# Refining a helical minibinder against a bacterial aspartyl protease

The binder covers two areas of its target, an aspartyl protease from a Deltaproteobacteria bacterium. One is a patch of strands and loops mixing nonpolar and acidic side chains, and the other is an arginine-rich C-terminal stretch containing a leucine.

Target: MTLILRPRGRLMGQVTTWITVGSIFEAGREMQCKALVDTGAYCLTLPAAWRDRFGALPMSETVEVEMADGRVEKGELCGPLKIQIADFSAFAGDALFIDMPLDDEGNYVPLIGYMTLEGARVAVDMVAHRLRRVPRVDLKRRALRAA

Starting design, a 94-residue minibinder with three helices: GLKRIKLQGGDKPLTPENFEILRRQMLEIEDMLEEVEGAESLIDYAERNVLRVMRRLKRASQAEAEELVDDLYRFFEELIARYERKLAEQRRRQ

Backbone model:
């Protein structure tokens, strides 16, 4: 018995969709792209080549990123960005900008990570191989107020 | 406006006094944003980022701490400016 696990393999059922990503603070700094759902990724992962499109972002941090092949590279974790997956509700979230290779068709492959899915309140429907809305549960609001 | 906290030199930039100031300032922003339609995800983001900044300030060098605080107050100022105008417009329509 051989189980082959791939972060984006066909055995896991690839889900791709359009996203809109933009600056919350500067109108007109927005783009659309096709992205792959990859729950092995922490958050929305974008090519570093697109970083300048969003202008200054208040939160920016250099982080180390462990790639699927075990390599460790540096990336830039930035936010907030306005993120919308397909026609689901937009939300404020982070994106990780990395030196991303092009695919065989010459396109970057942005990743929708698990924090991105959580922010949009969507989950992967493993039966239908598509995204679906998750009912909202807001029980842990205002941690700073309780402290 | 919000008065920026002053970091004291040394190996522990985040004092209990500064933590309390940041907590109260974020609560003021949360109260403002709760009146703004569609701002709930931004409130969630802002709270997560304030908590993240507080955790990092415990271990940050002085230079890192100043940069973290500068970025946090820039974010606060942009939130207030953007959403005060939106809230005023929303109230006129109601």
């Amino acid at each position: 018995m051989t189980l082959i696990l791939r972060p984006r393999g066909r055995l896991m059922g690839q889900v791709t969709t359009w996203i809109t990503v933009g600056s919350i603070f500067e109108a007109g700094r927005e783009m659309q792209c096709k992205a792959l759902v990859d729950t092995g990724a922490y958050c929305l992962t974008l090519p570093a080549a697109w970083r300048d499109r969003f202008g200054a972002l208040p939160m920016s941090e250099t982080v180390e990123v462990e790639m699927a092949d075990g390599r460790v590279e540096k990336g830039e974790l930035c936010g907030p960005l306005k993120i919308q997956i397909a026609d689901f509700s937009a939300f404020a979230g982070d994106a990780l900008f990395i030196d991303m290779p092009l695919d065989d068709e010459g396109n970057y492959v942005p990743l929708i990570g698990y924090m991105t899915l959580e922010g949009a309140r969507v989950a992967v429907d493993m039966v239908a191989h598509r995204l679906r809305r998750v009912p909202r549960v807001d029980l842990k609001r205002r941690a700073l107020r309780a402290a | 406006g919000l008065k920026r906290i002053k970091l004291q030199g040394g190996d522990k930039p985040l004092t209990p006094e500064n933590f309390e100031i940041l907590r109260r300032q974020m609560l003021e922003i949360e109260d403002m944003l709760e009146e703004v339609e569609g701002a709930e995800s931004l409130i969630d983001y802002a709270e997560r980022n304030v908590l993240r900044v507080m955790r990092r300030l415990k271990r940050a060098s002085q230079a890192e701490a100043e940069e973290l605080v500068d970025d946090l107050y820039r974010f606060f100022e942009e939130l207030i400016a953007r959403y005060e105008r939106k809230l005023a417009e929303q109230r006129r329509r109601q």

All structures and outcomes here are computed, and none has been measured.

At the start, binder helices 1 and 2 gather around target Leu144. Helix 2 also crosses target residues 91 to 94, while helix 3 meets target Phe25, Pro58 and Pro80. Each mutant is made from, and compared with, the best sequence so far, called the working design.

## 1. Asp71Phe

With Asp71Phe, the modelled interface deteriorates sharply. The helix 3 aspartate only grazes target Pro58, Met59 and Ser60. The mutant cannot be placed reliably on the target, so its contacts are unknown, but a rigid ring may be hard to accommodate here. Asp71 stays.

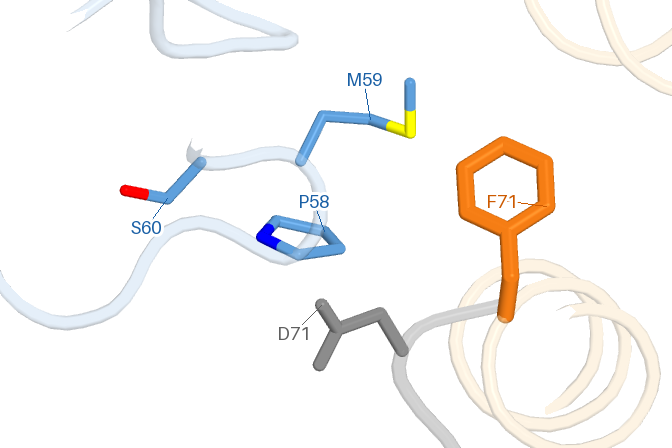
Asp71Phe, with the old side chain in gray, the new one in orange, and target Pro58, Met59 and Ser60 in blue. Throughout, dashed lines are the polar contacts of just the one model drawn; the text counts only contacts that most of the models share.

## 2. Asp71Met

Predicted affinity rises with Asp71Met, which enters the working design. Where aspartate hardly reaches the surface, methionine lies along target Met59, Ser60 and Glu61. Binder Arg48 also gains contact with target Met115. A flexible, nonpolar chain can probably follow this strand in a way that phenylalanine cannot.

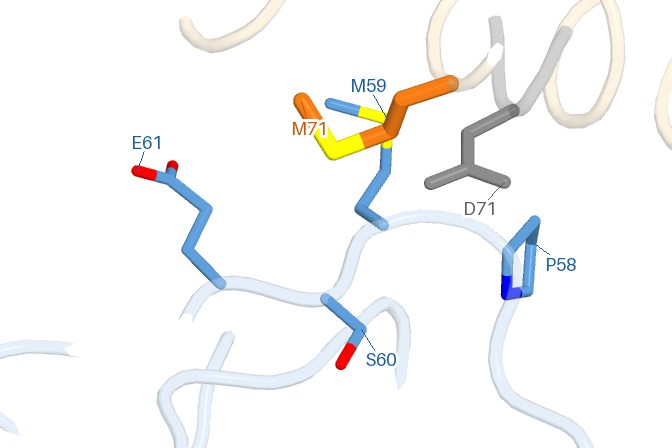
Asp71Met beside target Pro58, Met59, Ser60 and Glu61.

## 3. Glu30Tyr

The Glu30Tyr mutant is far less likely to bind, by the model, and is dropped. Glu30, on helix 1, merely brushes target Leu144 and Arg145, yet tyrosine leaves the binder's placement uncertain. Losing a negative charge near the target's arginines could be responsible, as could the added bulk.

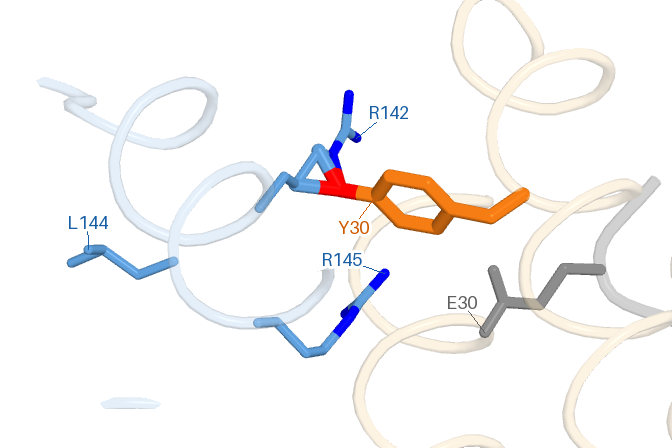
Glu30Tyr with target Arg142, Leu144 and Arg145.

## 4. Met26Phe

Met26Phe is predicted to be helpful and is carried forward. Both side chains reach from helix 1 to target Leu144, but the ring may offer the leucine a broader, firmer surface. Elsewhere, binder Glu30 gains a salt bridge to target Arg142 and binder Asn49 meets target Met59, while binder Leu27 and Arg82 lose some packing.

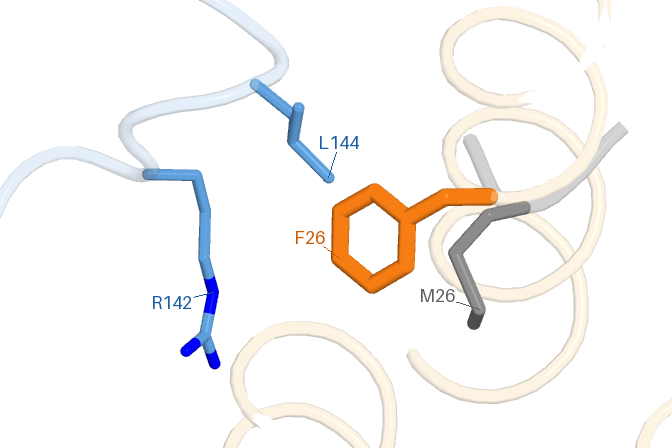
Met26Phe near target Arg142 and Leu144.

## 5. Glu67Arg

Glu67Arg leaves predicted affinity about level and is not kept. Neither side chain at this helix 3 position holds a lasting contact with the target, which probably explains why reversing the charge matters so little.

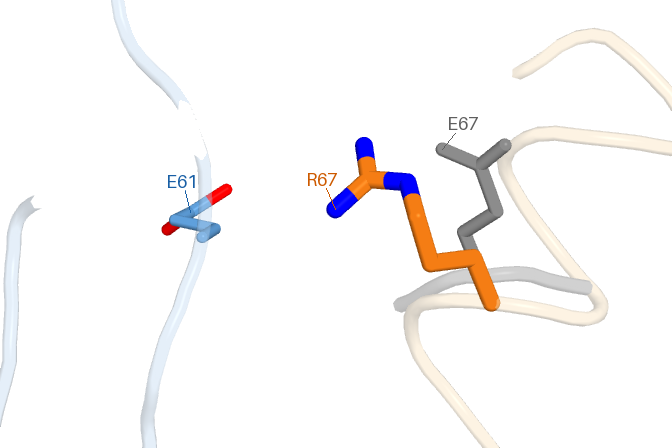
Glu67Arg with target Glu61.

## 6. Phe26Tyr

By the score, Phe26Tyr is on a par with the working design, so phenylalanine remains. Tyrosine also rests against target Leu144, and packing elsewhere shows both gains and losses. The aromatic ring seems to be the useful feature, with the hydroxyl adding no net benefit.

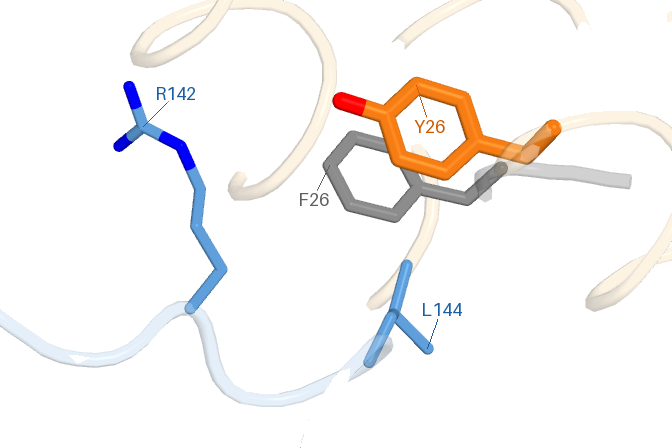
Phe26Tyr beside target Arg142 and Leu144.

## 7. Arg82Tyr

The modelled interface improves with Arg82Tyr, and this mutant becomes the working design. The helix 3 arginine touches target Phe25 and hydrogen-bonds to its backbone. Tyrosine gives up that bond but covers both target Ile24 and Phe25, a nonpolar pair that plausibly prefers a ring. Among other shifts, binder Glu40 gains a salt bridge to target Lys140, and binder Leu42 reaches target Ile24.

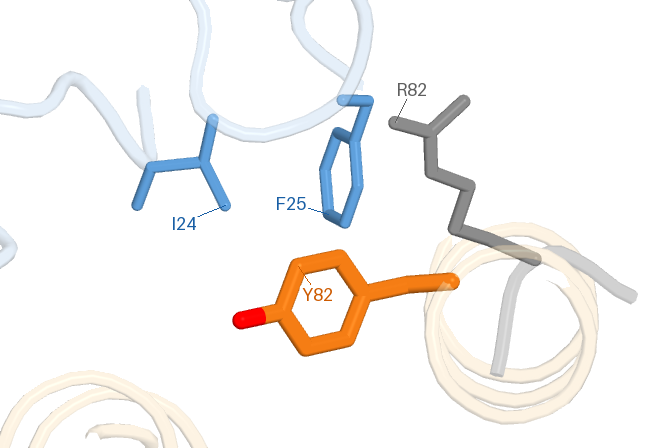
Arg82Tyr with target Ile24 and Phe25.

## 8. Glu78Lys

Glu78Lys is predicted to be harmless but brings no gain, and Glu78 is retained. Both residues lean from helix 3 onto target Phe25 and Pro58. The contact probably depends on the hydrocarbon part of the side chain more than on its charge.

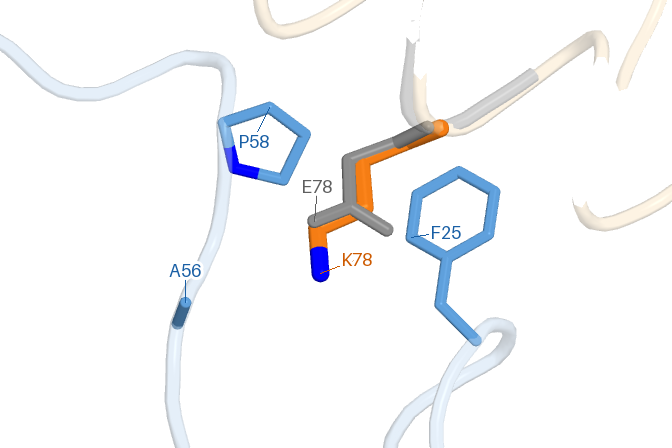
Glu78Lys near target Phe25, Ala56 and Pro58.

## 9. Arg74Met

With Arg74Met, predicted affinity holds steady. Arginine on helix 3 only skims target Pro58, whereas methionine settles against it, and binder Asp44 gains contact with target Lys140. These additions bring no clear advantage, so Arg74 stays.

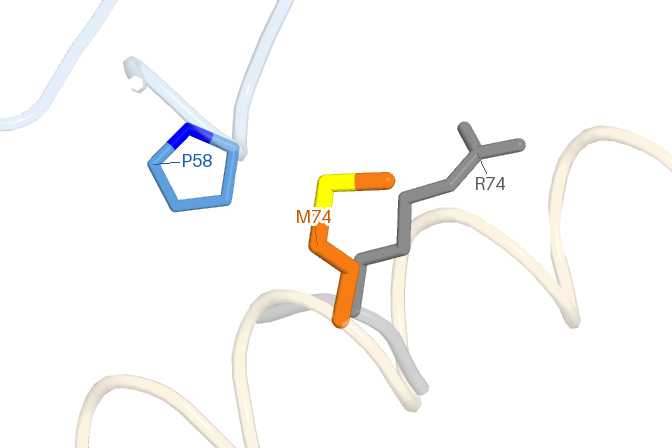
Arg74Met beside target Pro58.

## 10. Arg74Phe

The Arg74Phe mutant is about as likely to bind as the working design, by the model, and is set aside. The ring replaces a glancing contact with packing against target Ala56 and Pro58. Since arginine, methionine and phenylalanine fare alike, this position appears to contribute little.

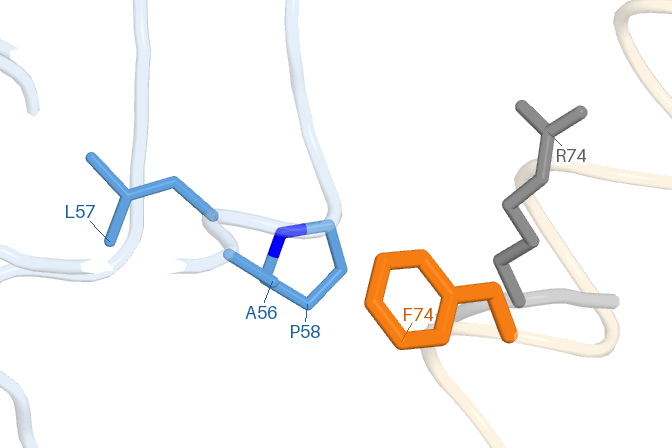
Arg74Phe with target Ala56, Leu57 and Pro58.

## 11. Leu27Ile

Leu27Ile is neutral by the score and is not adopted. Leucine on helix 1 touches target Leu144 and Arg145, while isoleucine keeps only the latter contact. Other binder residues around target Leu144 may cover it well enough to absorb the loss.

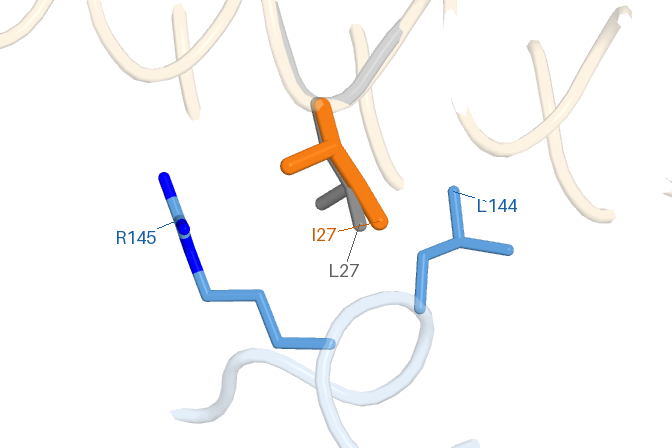
Leu27Ile near target Leu144 and Arg145.

## 12. Glu40Leu

Predicted affinity falls with Glu40Leu, so glutamate is kept. From helix 2, Glu40 lies against target Lys140 and forms a salt bridge with it, whereas leucine finds no stable partner. Binder Leu79 and Arg85 also lose contact with target Phe25, although binder Phe75 gains it. An acid probably suits the basic surroundings better, but these wider shifts may contribute too.

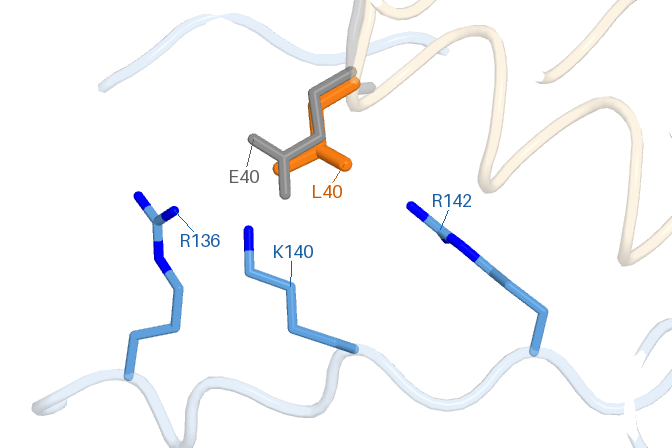
Glu40Leu with target Arg136, Lys140 and Arg142.

## 13. Tyr45Arg

Tyr45Arg is predicted to be very harmful and is rejected. The helix 2 tyrosine spreads over target Met59, Gly79, Pro80, Ala92, Gly93 and Asp94, hydrogen-bonding to the aspartate. Arginine forms a salt bridge with that aspartate but no longer touches target Met59 or Gly79. Binder Arg23 and Glu47 also lose polar contacts with the target's C-terminal stretch. A charge pair apparently cannot replace a ring on this largely nonpolar patch.

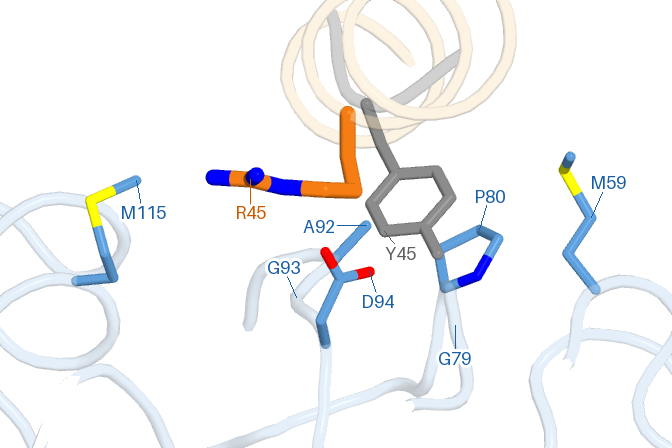
Tyr45Arg among target Met59, Gly79, Pro80, Ala92, Gly93 and Asp94.

## 14. Met54Ile

Met54Ile makes no appreciable difference to predicted affinity, and Met54 remains. Either side chain on helix 2 sits at the very edge of contact with target Leu144. The salt bridge from binder Glu40 to target Lys140 disappears without penalty, suggesting that its loss alone does not explain Glu40Leu.

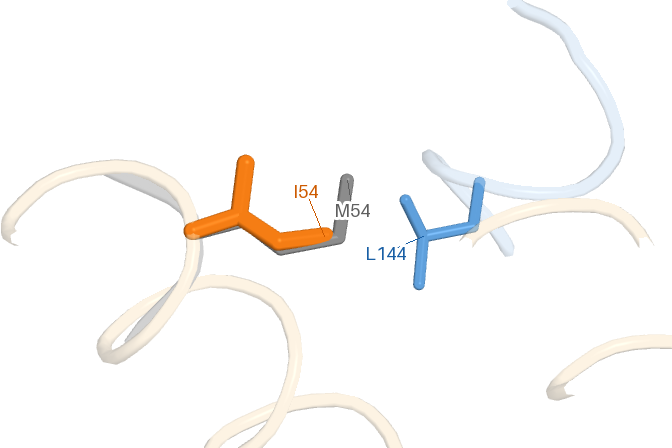
Met54Ile with target Leu144.

## 15. Glu67Arg

Glu67Arg, now in the Tyr82 background, is again neutral by the score and is left out. Neither residue engages the target consistently. Target Lys140 switches its salt bridge from binder Glu40 to binder Asp44, so one acid may stand in for the other.

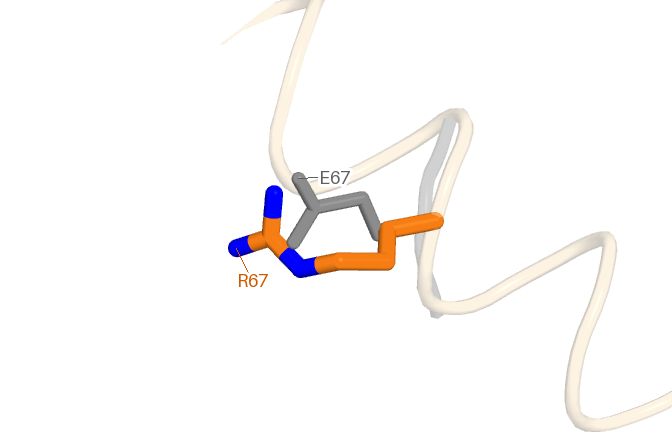
Glu67Arg, with no target residue near enough to be drawn.

## The resulting design

The best design is Met26Phe/Asp71Met/Arg82Tyr, reached in mutant 7. By the model, it is far more likely to bind than the starting design, and its interface is predicted with confidence.

Final sequence: GLKRIKLQGGDKPLTPENFEILRRQFLEIEDMLEEVEGAESLIDYAERNVLRVMRRLKRASQAEAEELVDMLYRFFEELIAYYERKLAEQRRRQ

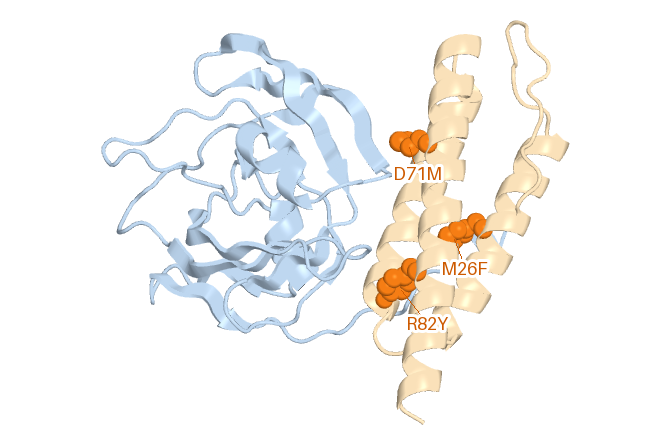
The whole complex, with the target in pale blue, the binder in pale orange, and binder Phe26, Met71 and Tyr82 as orange spheres.

## What this target wants from a binder

On the strands and loops, the predictions favor nonpolar side chains of the appropriate shape. Binder Tyr45 supplies a ring over target Pro80 and Ala92, with a hydrogen bond to target Asp94. Flexible binder Met71 suits target Met59, and aromatic binder Tyr82 suits target Ile24 and Phe25.

At the C-terminal stretch, they favor an aromatic residue at binder position 26, joining binder Val50 and Leu51 around target Leu144. They also favor keeping glutamate at binder positions 30 and 40, facing target Lys140, Arg142 and Arg145.

The substitutions tried at binder positions 27, 54, 67, 74 and 78 make little difference, even when they add contacts. The predictions argue against phenylalanine at 71, tyrosine at 30, leucine at 40 and arginine at 45.